# Side-chain swaps in a minibinder against an Asgard YbjN domain protein

The target was a YbjN domain-containing protein from the Asgard group: MSTTWFIAKEYLKRLEIDFEEHGRKTFSLYPYGPTETKVIEVFPGANWITLTTRLFDLNSLPQKGRKQVYEKLLKANATLVEVNFGIDKKNCLIIRNAIPVTGISYDLFNCAYEAHLAGIKFFHEKMKQQIME

The starting design was a 75-residue minibinder: NRAGMTQEEKLDEFSDKLFELLEKARRGEGAEAKAQFSAFIKDMPFSREFERELRELFKELYDEFMEDNRRRARQ

The two are predicted to dock like this:
């Protein structure tokens, strides 16, 4: 049984964003409001709180050019701060970061949250156009 | 009666009390919040190990909040 869930909930309440609880296990955050499809999933584990957002279904891209897409994402990872692109088991592009529970504070959680939002913004402004090429 | 509570029922009561008391502390009633937490958690049928974790949780959230308040008051 992990008490990290309560820590995460307190910090989300301090952020004053819309969120949903899922069985005292995870949260879904709606920083862009209910009309947006982008949802940040928060997983409060015993040692790490992780933030994950699904950005784009890579299966929707033509097979031709996928290697170049992967290379662009890997190169972008070298320039991103505190967040990284990844590909989940269903071949969906995600952005993800994590905060260690040891030594956590609201300021650290907020910093990680803001970095996550910046990563989403970076994808939409800089990467999505390149991937769609 | 409380001795028959499921873990989920105990955690629901704890959750409600925790956030009630953190809100009380936010309003400047921190000493009362600490006293009420101590009385509440002592009466709950958690294991000694888990009770210690919950006491540490409350203390960390409370201490962090009070430190933030002092920092903001200096600005």
């Amino acid at each position: 049984m992990s008490t990290t869930w309560f820590i995460a909930k307190e910090y989300l309440k301090r952020l004053e964003i819309d969120f949903e609880e899922h069985g005292r296990k995870t949260f879904s955050l709606y920083p862009y409001g209910p009309t947006e499809t982008k949802v940040i999933e928060v997983f409060p584990g015993a040692n790490w709180i992780t933030l994950t957002t699904r950005l784009f279904d890579l299966n929707s891209l033509p097979q031709k050019g996928r290697k170049q897409v992967y290379e662009k994402l890997l190169k972008a990872n070298a320039t991103l701060v505190e967040v990284n692109f990844g590909i989940d088991k269903k071949n969906c592009l995600i952005i993800r970061n994590a905060i260690p529970v040891t030594g956590i504070s609201y300021d650290l959680f907020n910093c990680a949250y803001e970095a996550h939002l910046a990563g989403i913004k970076f994808f939409h402004e800089k990467m999505k156009q390149q991937i769609m090429e | 009666n409380r001795a028959g509570m499921t873990q989920e029922e105990k955690l629901d009561e704890f959750s409600d009390k925790l956030f009630e008391l953190l809100e009380k502390a936010r309003r400047g009633e921190g000493a009362e919040a600490k006293a009420q937490f101590s009385a509440f958690i002592k009466d709950m049928p958690f294991s000694r190990e888990f009770e210690r974790e919950l006491r540490e949780l409350f203390k960390e959230l409370y201490d962090e909040f009070m430190e933030d308040n002092r920092r903001r008051a200096r600005q």

The site centered on the target's N-terminal helix, which presented hydrophobic F6 and I7 followed by the more polar K9, E10, Y11, K13 and R14. Around it lay the target's loop residues M1 and R24 and the stretch from I104 to D107.

Binder helix 1 covered target F6 with F14, S15 and L18, laid F19 across target K9, E10 and K13, and formed salt bridges from E8 and D12 to target R24. From binder helix 3, L57 and L61 rested on the target helix, while E64 hydrogen-bonded to target Y11 and the Y106 backbone. All structures and outcomes here were computed rather than measured, with each effect judged by comparing predicted interfaces.

## 1. E60->F

Predicted affinity rose sharply with E60->F. The glutamate, on binder helix 3, had no stable partner, whereas the phenylalanine settled against target I7 and I104. Binder L61 also reached I7, although L22 eased off target E10. Covering two isoleucines with an aromatic ring probably supplied the gain, and this became the best design so far.

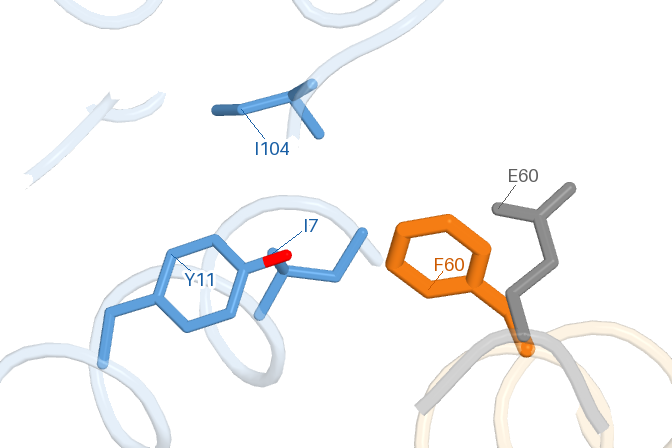
The E60->F swap beside target I7, Y11 and I104, with the old side chain in gray, the new one in orange and target residues in blue. In every panel, a dashed line is a polar contact in that particular model; the text goes by what most predictions agree on, which may be fewer bonds.

## 2. F19->D

F19->D, on binder helix 1, ranked worse than the best design so far. The ring had spanned target F6, K9, E10 and K13. Aspartate formed a salt bridge with K13 but also sat near the negative E10, so the new ion pair apparently could not repay the lost packing and added repulsion.

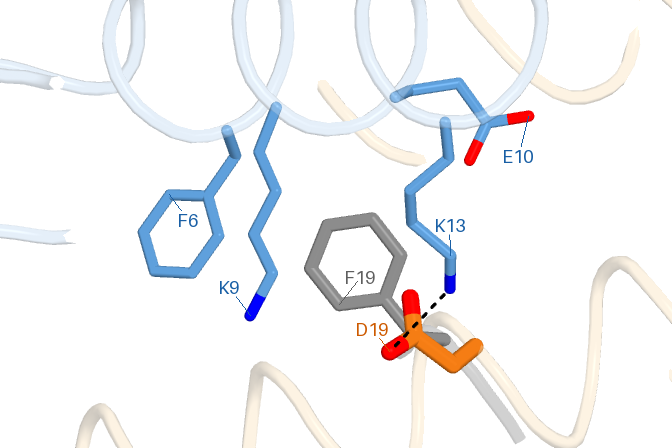
The F19->D swap with target F6, K9, E10 and K13.

## 3. E8->S + E64->Y

The pair E8->S + E64->Y was computed to be strongly unfavorable. Binder E8 had paired with target R24, and E64 had hydrogen-bonded to target Y11 and the Y106 backbone. The variant could not be placed reliably on the target, so its contacts were unknown, and either swap could have been responsible.

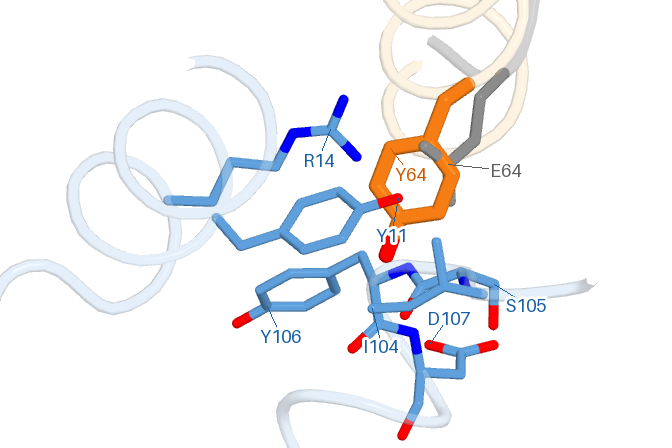
E64->Y, laid onto the earlier design's pose, with target Y11, R14 and I104 to D107.

## 4. S15->L

The calculation heavily disfavored S15->L. This serine on binder helix 1 had only grazed target W5, F6, K9 and R24, and with leucine no dependable binding geometry emerged. A lightly contacting residue can still be closely surrounded, and the branched side chain may have lacked room.

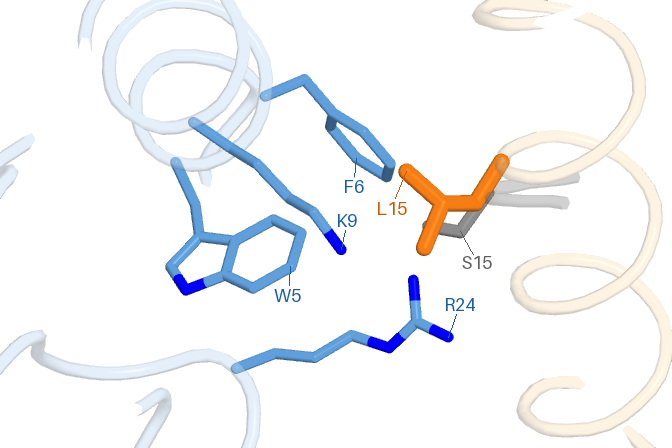
The S15->L swap among target W5, F6, K9 and R24.

## 5. L22->H

With L22->H on binder helix 1, predicted affinity fell steeply. Both side chains merely brushed target E10, so the direct contact explained little. Nearby, binder F19 lost its packing on target F6, and binder R26 its salt bridge to E10, suggesting that the polar ring altered how the helix sat.

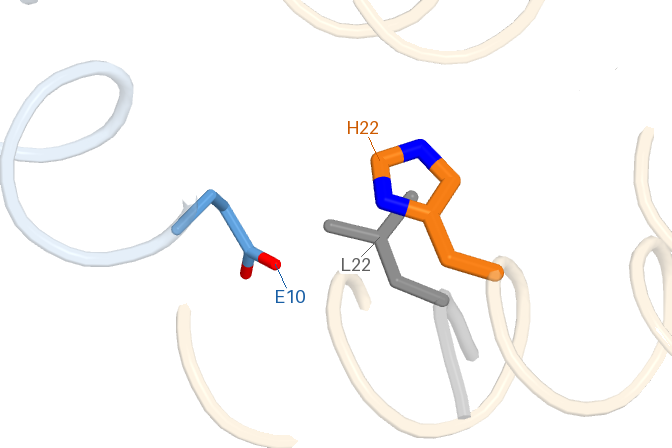
The L22->H swap next to target E10.

## 6. D68->E

D68->E left the ranking essentially unchanged and was not kept. The aspartate, late in binder helix 3, had no consistent contact, while the longer glutamate reached target R14 to form a salt bridge. Such pairs often yield little at an interface edge, where water competes for both charges.

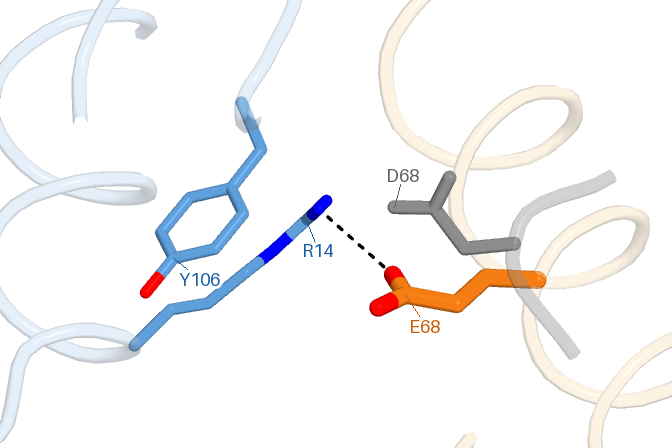
The D68->E swap with target R14 and Y106.

## 7. F19->I + E64->I

The design carrying F19->I + E64->I ranked far worse and gave no trustworthy model of the complex. Isoleucine offers neither the broad face that binder F19 laid on the target helix nor the carboxylate with which E64 engaged target Y11 and Y106. Both losses were plausible causes, but they could not be separated.

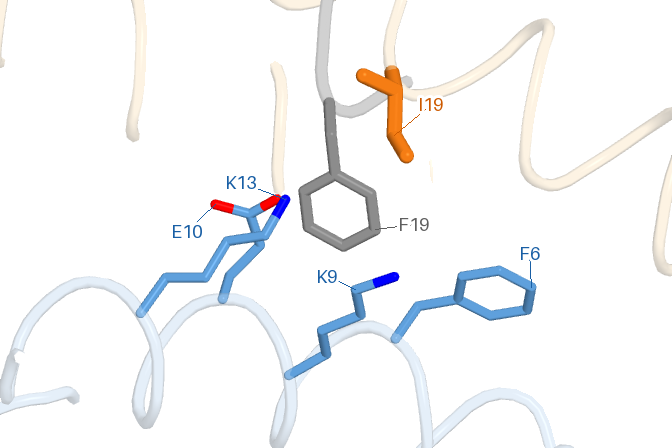
The F19->I swap with target F6, K9, E10 and K13.

## 8. F14->V + F65->E

Predicted affinity fell a long way with F14->V + F65->E. On binder helix 1, valine still met target F6, though with a smaller side chain. On helix 3, F65 had skimmed target R14, and its replacement put a negative charge near target E10. Binder L61 also lost target I7. Thinner packing, repulsion or both may have been at work.

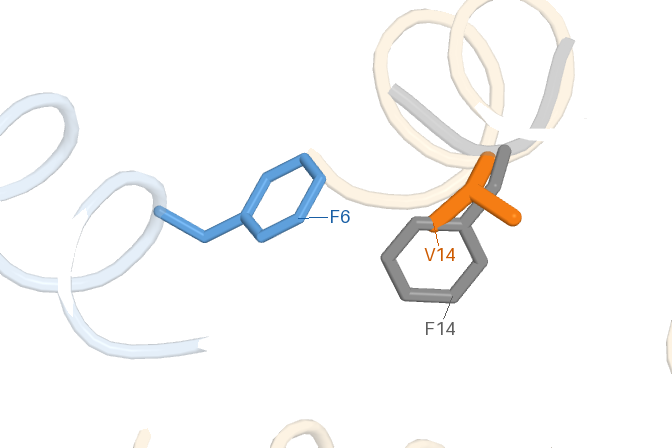
The F14->V swap against target F6.

## 9. D12->F

D12->F was strongly disfavored by the calculation. The aspartate on binder helix 1 had formed a salt bridge with target R24, which the phenylalanine hardly reached. With no other contact changing, the likely cost was trading a matched charge for a hydrophobic ring with little to cover.

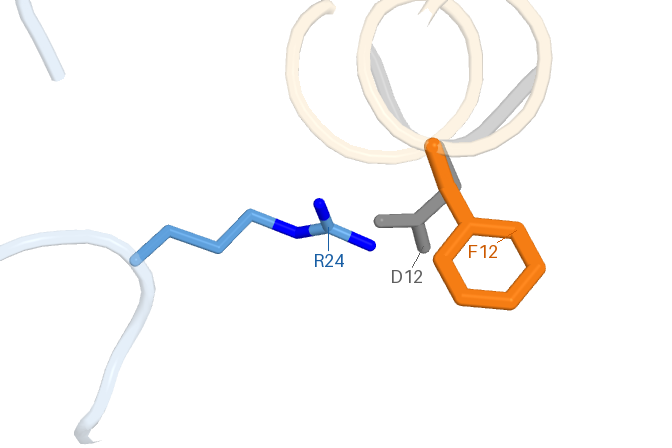
The D12->F swap beside target R24.

## 10. L57->H

L57->H, on binder helix 3, ranked much worse. Leucine had packed against target F6 and I7; histidine kept I7 but met T3 in place of F6. Binder F19 lost F6 too, and the bridge from binder E8 to target R24 broke. A flat, polar ring seemed a poor match for this hydrophobic patch.

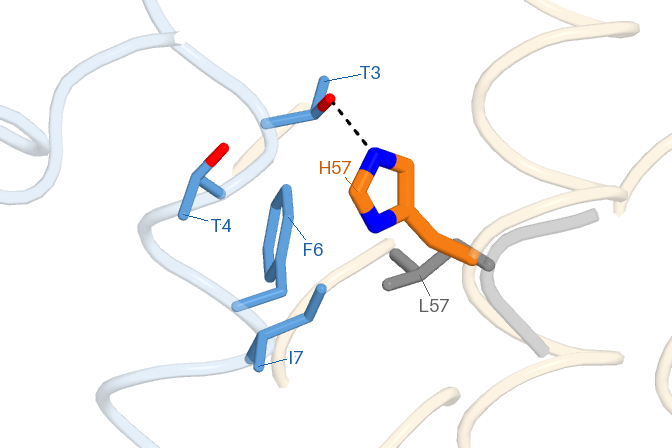
The L57->H swap with target T3, T4, F6 and I7.

## 11. F19->P

The swap F19->P was computed to be highly unfavorable. The ring's broad contact with the target shrank to a light touch on E10 and K13, and binder R26 lost its bridge to target E10. Proline also lacks the backbone hydrogen-bond donor that a helix needs, so it may have distorted binder helix 1.

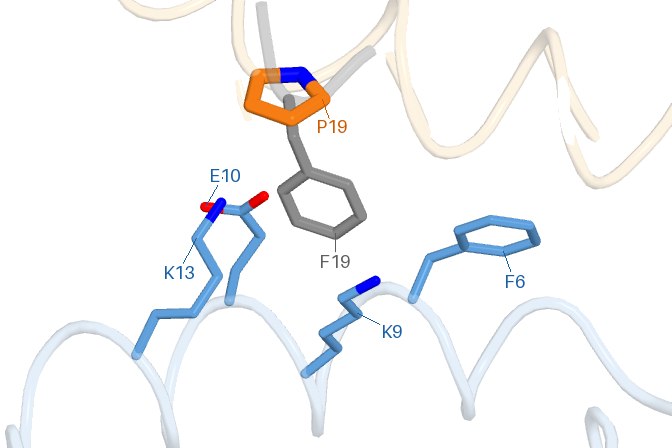
The F19->P swap with target F6, K9, E10 and K13.

## 12. S15->W

Predicted affinity fell with S15->W. Unlike the small serine, tryptophan spread over target F6, K9, E10 and K13, but binder L18 lost F6, and F19 lost both F6 and K9. The indole apparently took over surface that its neighbors had already covered. Its own packing may explain why it cost less than leucine did here.

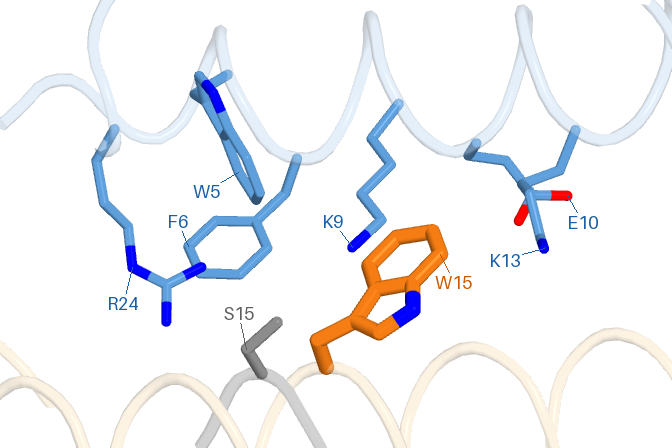
The S15->W swap among target W5, F6, K9, E10, K13 and R24.

## 13. S15->A

S15->A ranked about level with the best design so far, and serine stayed. The alanine methyl group rested on target F6, and binder L22 regained target E10, with no clear net benefit. Together with leucine and tryptophan, this suggested that small size mattered more at position 15 than the hydroxyl did.

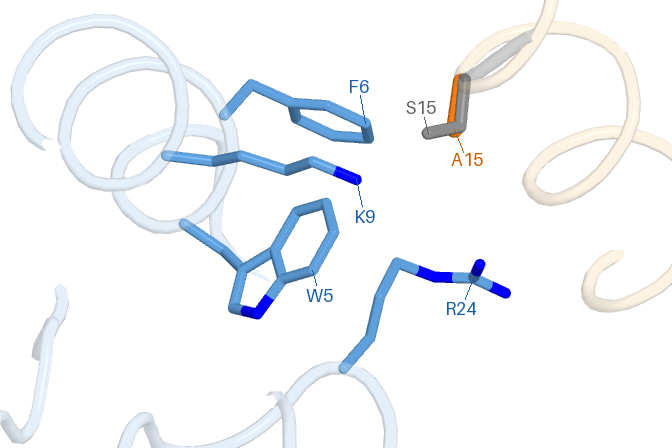
The S15->A swap among target W5, F6, K9 and R24.

## 14. F14->N + L61->Q

The calculation strongly disfavored F14->N + L61->Q and found no reliable placement for the binder. Its F14 had covered target F6, and its L61 had lain against target I7 and E10. Polar amides on both helices probably eroded the hydrophobic center of the interface, though each swap's share was unknown.

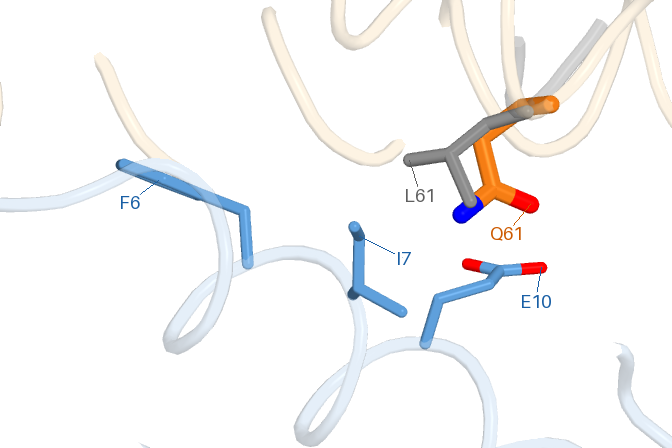
The L61->Q swap with target F6, I7 and E10.

## 15. F19->D + R72->E

Together, F19->D + R72->E ranked worse. Binder D19 again replaced broad aromatic packing with a salt bridge to target K13. Position 72, on binder helix 3, made no lasting target contact with either charge. The result resembled F19->D alone, so the charge reversal appeared to matter little.

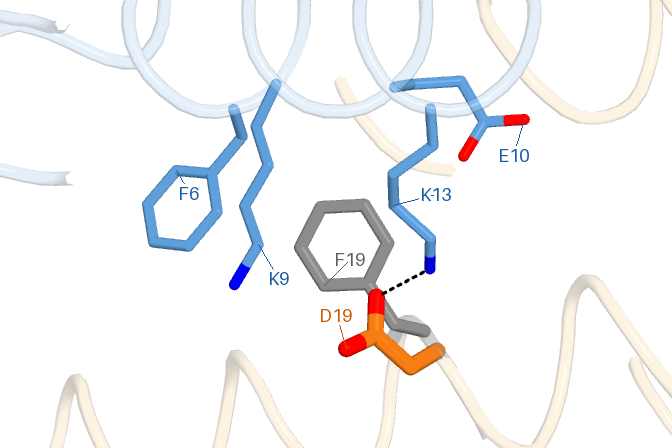
F19->D from the paired swap, with target F6, K9, E10 and K13.

## 16. L57->Y

L57->Y brought a large fall in predicted affinity. The modelled complex was too uncertain to show what replaced the leucine's contacts with target F6 and I7. Tyrosine is longer, more rigid and tipped with a hydroxyl, and any of these features might have hindered close packing.

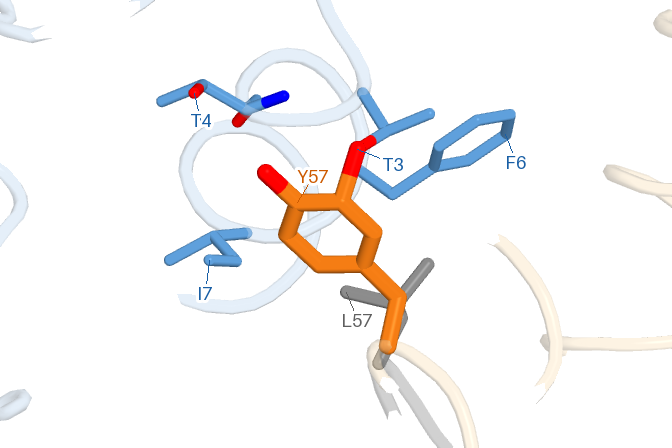
The L57->Y swap with target T3, T4, F6 and I7.

## 17. L57->F

L57->F ranked far worse, again without a credible arrangement of the two chains. Because phenylalanine is nonpolar, polarity alone could not account for the results at binder position 57. All three rings fared badly, which pointed to leucine's shape as the better fit against target F6 and I7.

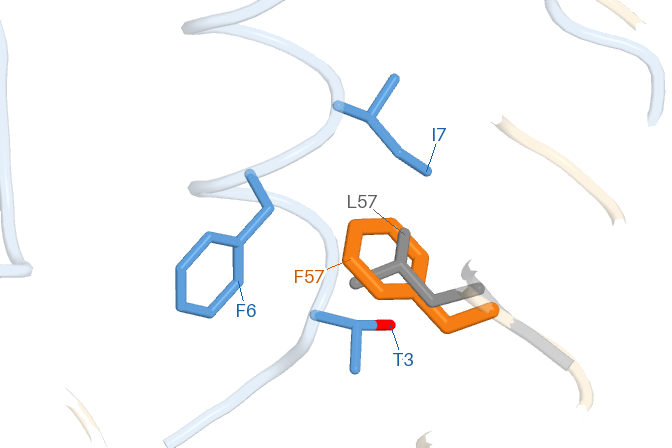
The L57->F swap with target T3, F6 and I7.

## 18. F65->Q

F65->Q, on binder helix 3, was computed to be favorable and joined E60->F in the best design so far. Phenylalanine had only grazed target R14, glutamine only grazed target E10, and binder R26 lost its bridge to E10, so the contacts did not explain the gain. A neutral polar group may simply have suited these charged surroundings.

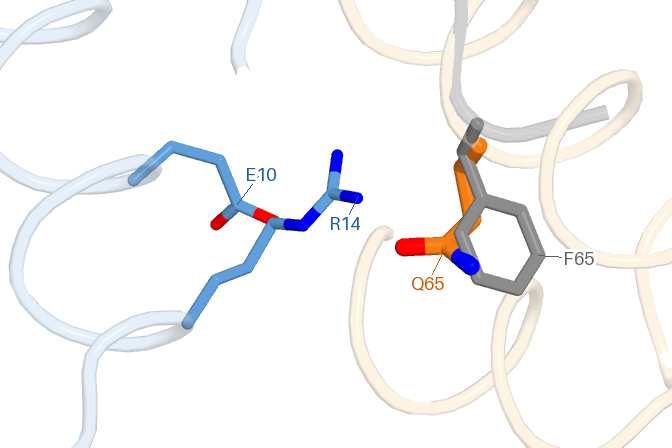
The F65->Q swap near target E10 and R14.

## 19. F50->E + D68->L

Predicted affinity rose with F50->E + D68->L, and both helix 3 swaps were carried forward. Binder E50 packed against target M1, which F50 had scarcely reached. Binder D68 had by now formed a salt bridge with target R14; leucine instead lay against R14 and Y106, while binder E64 took up the bridge. Binder L54 also gained M1. Better packing toward either end of the helix could have helped, but neither swap was tested alone.

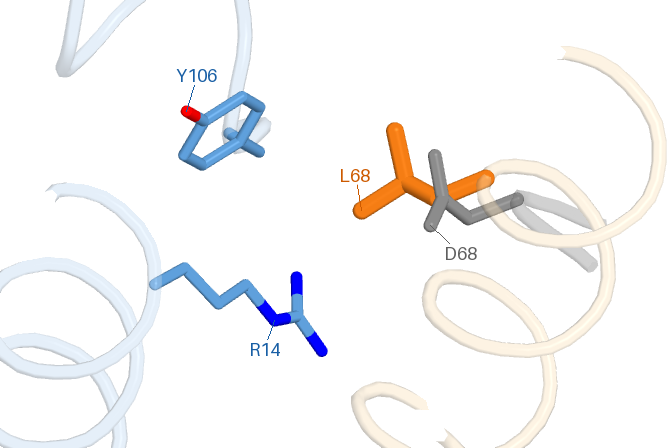
The D68->L swap with target R14 and Y106.

## The final design

The best design overall carried F50->E + E60->F + F65->Q + D68->L: NRAGMTQEEKLDEFSDKLFELLEKARRGEGAEAKAQFSAFIKDMPFSREEERELRELFKFLYDEQMELNRRRARQ

It ranked far better than the start, and its interface was predicted with confidence. In that model, binder Q65 hydrogen-bonded to target R14, binder E53 to the backbone of target M1, and binder R71 formed a salt bridge with target D107.

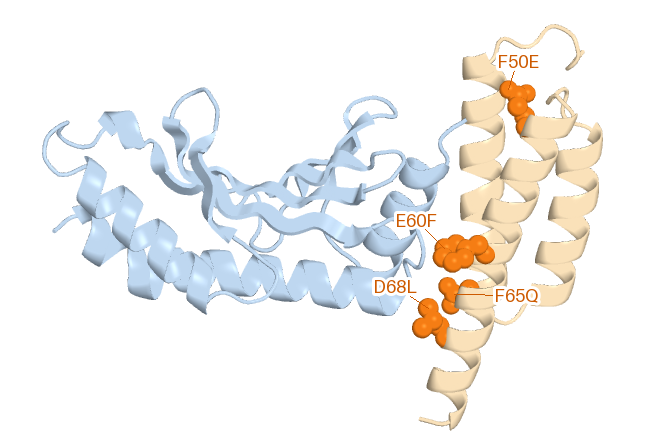
The whole final complex, with the target in pale blue, the binder in pale orange and the side chains that differ from the start as orange spheres.

## What this target wants from a binder

The predictions favor a closely fitted hydrophobic cover over target F6, I7 and I104. On the binder, that means phenylalanine at 60, leucine at 57 and phenylalanine at 19, supported by F14, L18 and L61, whose separate contributions were not tested. Position 15 does best when small, as serine or alanine, and leucine is preferred to histidine at 22.

Around that center, the favored designs keep binder D12 and E8 facing target R24, and E64 hydrogen-bonded to target Y11 and the Y106 backbone; of these, only D12 was swapped alone. Glutamine is favored at binder 65, as is the combination of glutamate at 50 and leucine at 68.

The calculations argue against rings at binder 57, bulk at 15, aspartate or proline at 19, and phenylalanine in place of the acid at 12. They also caution that a new contact need not raise predicted affinity, especially when it displaces packing that was already there.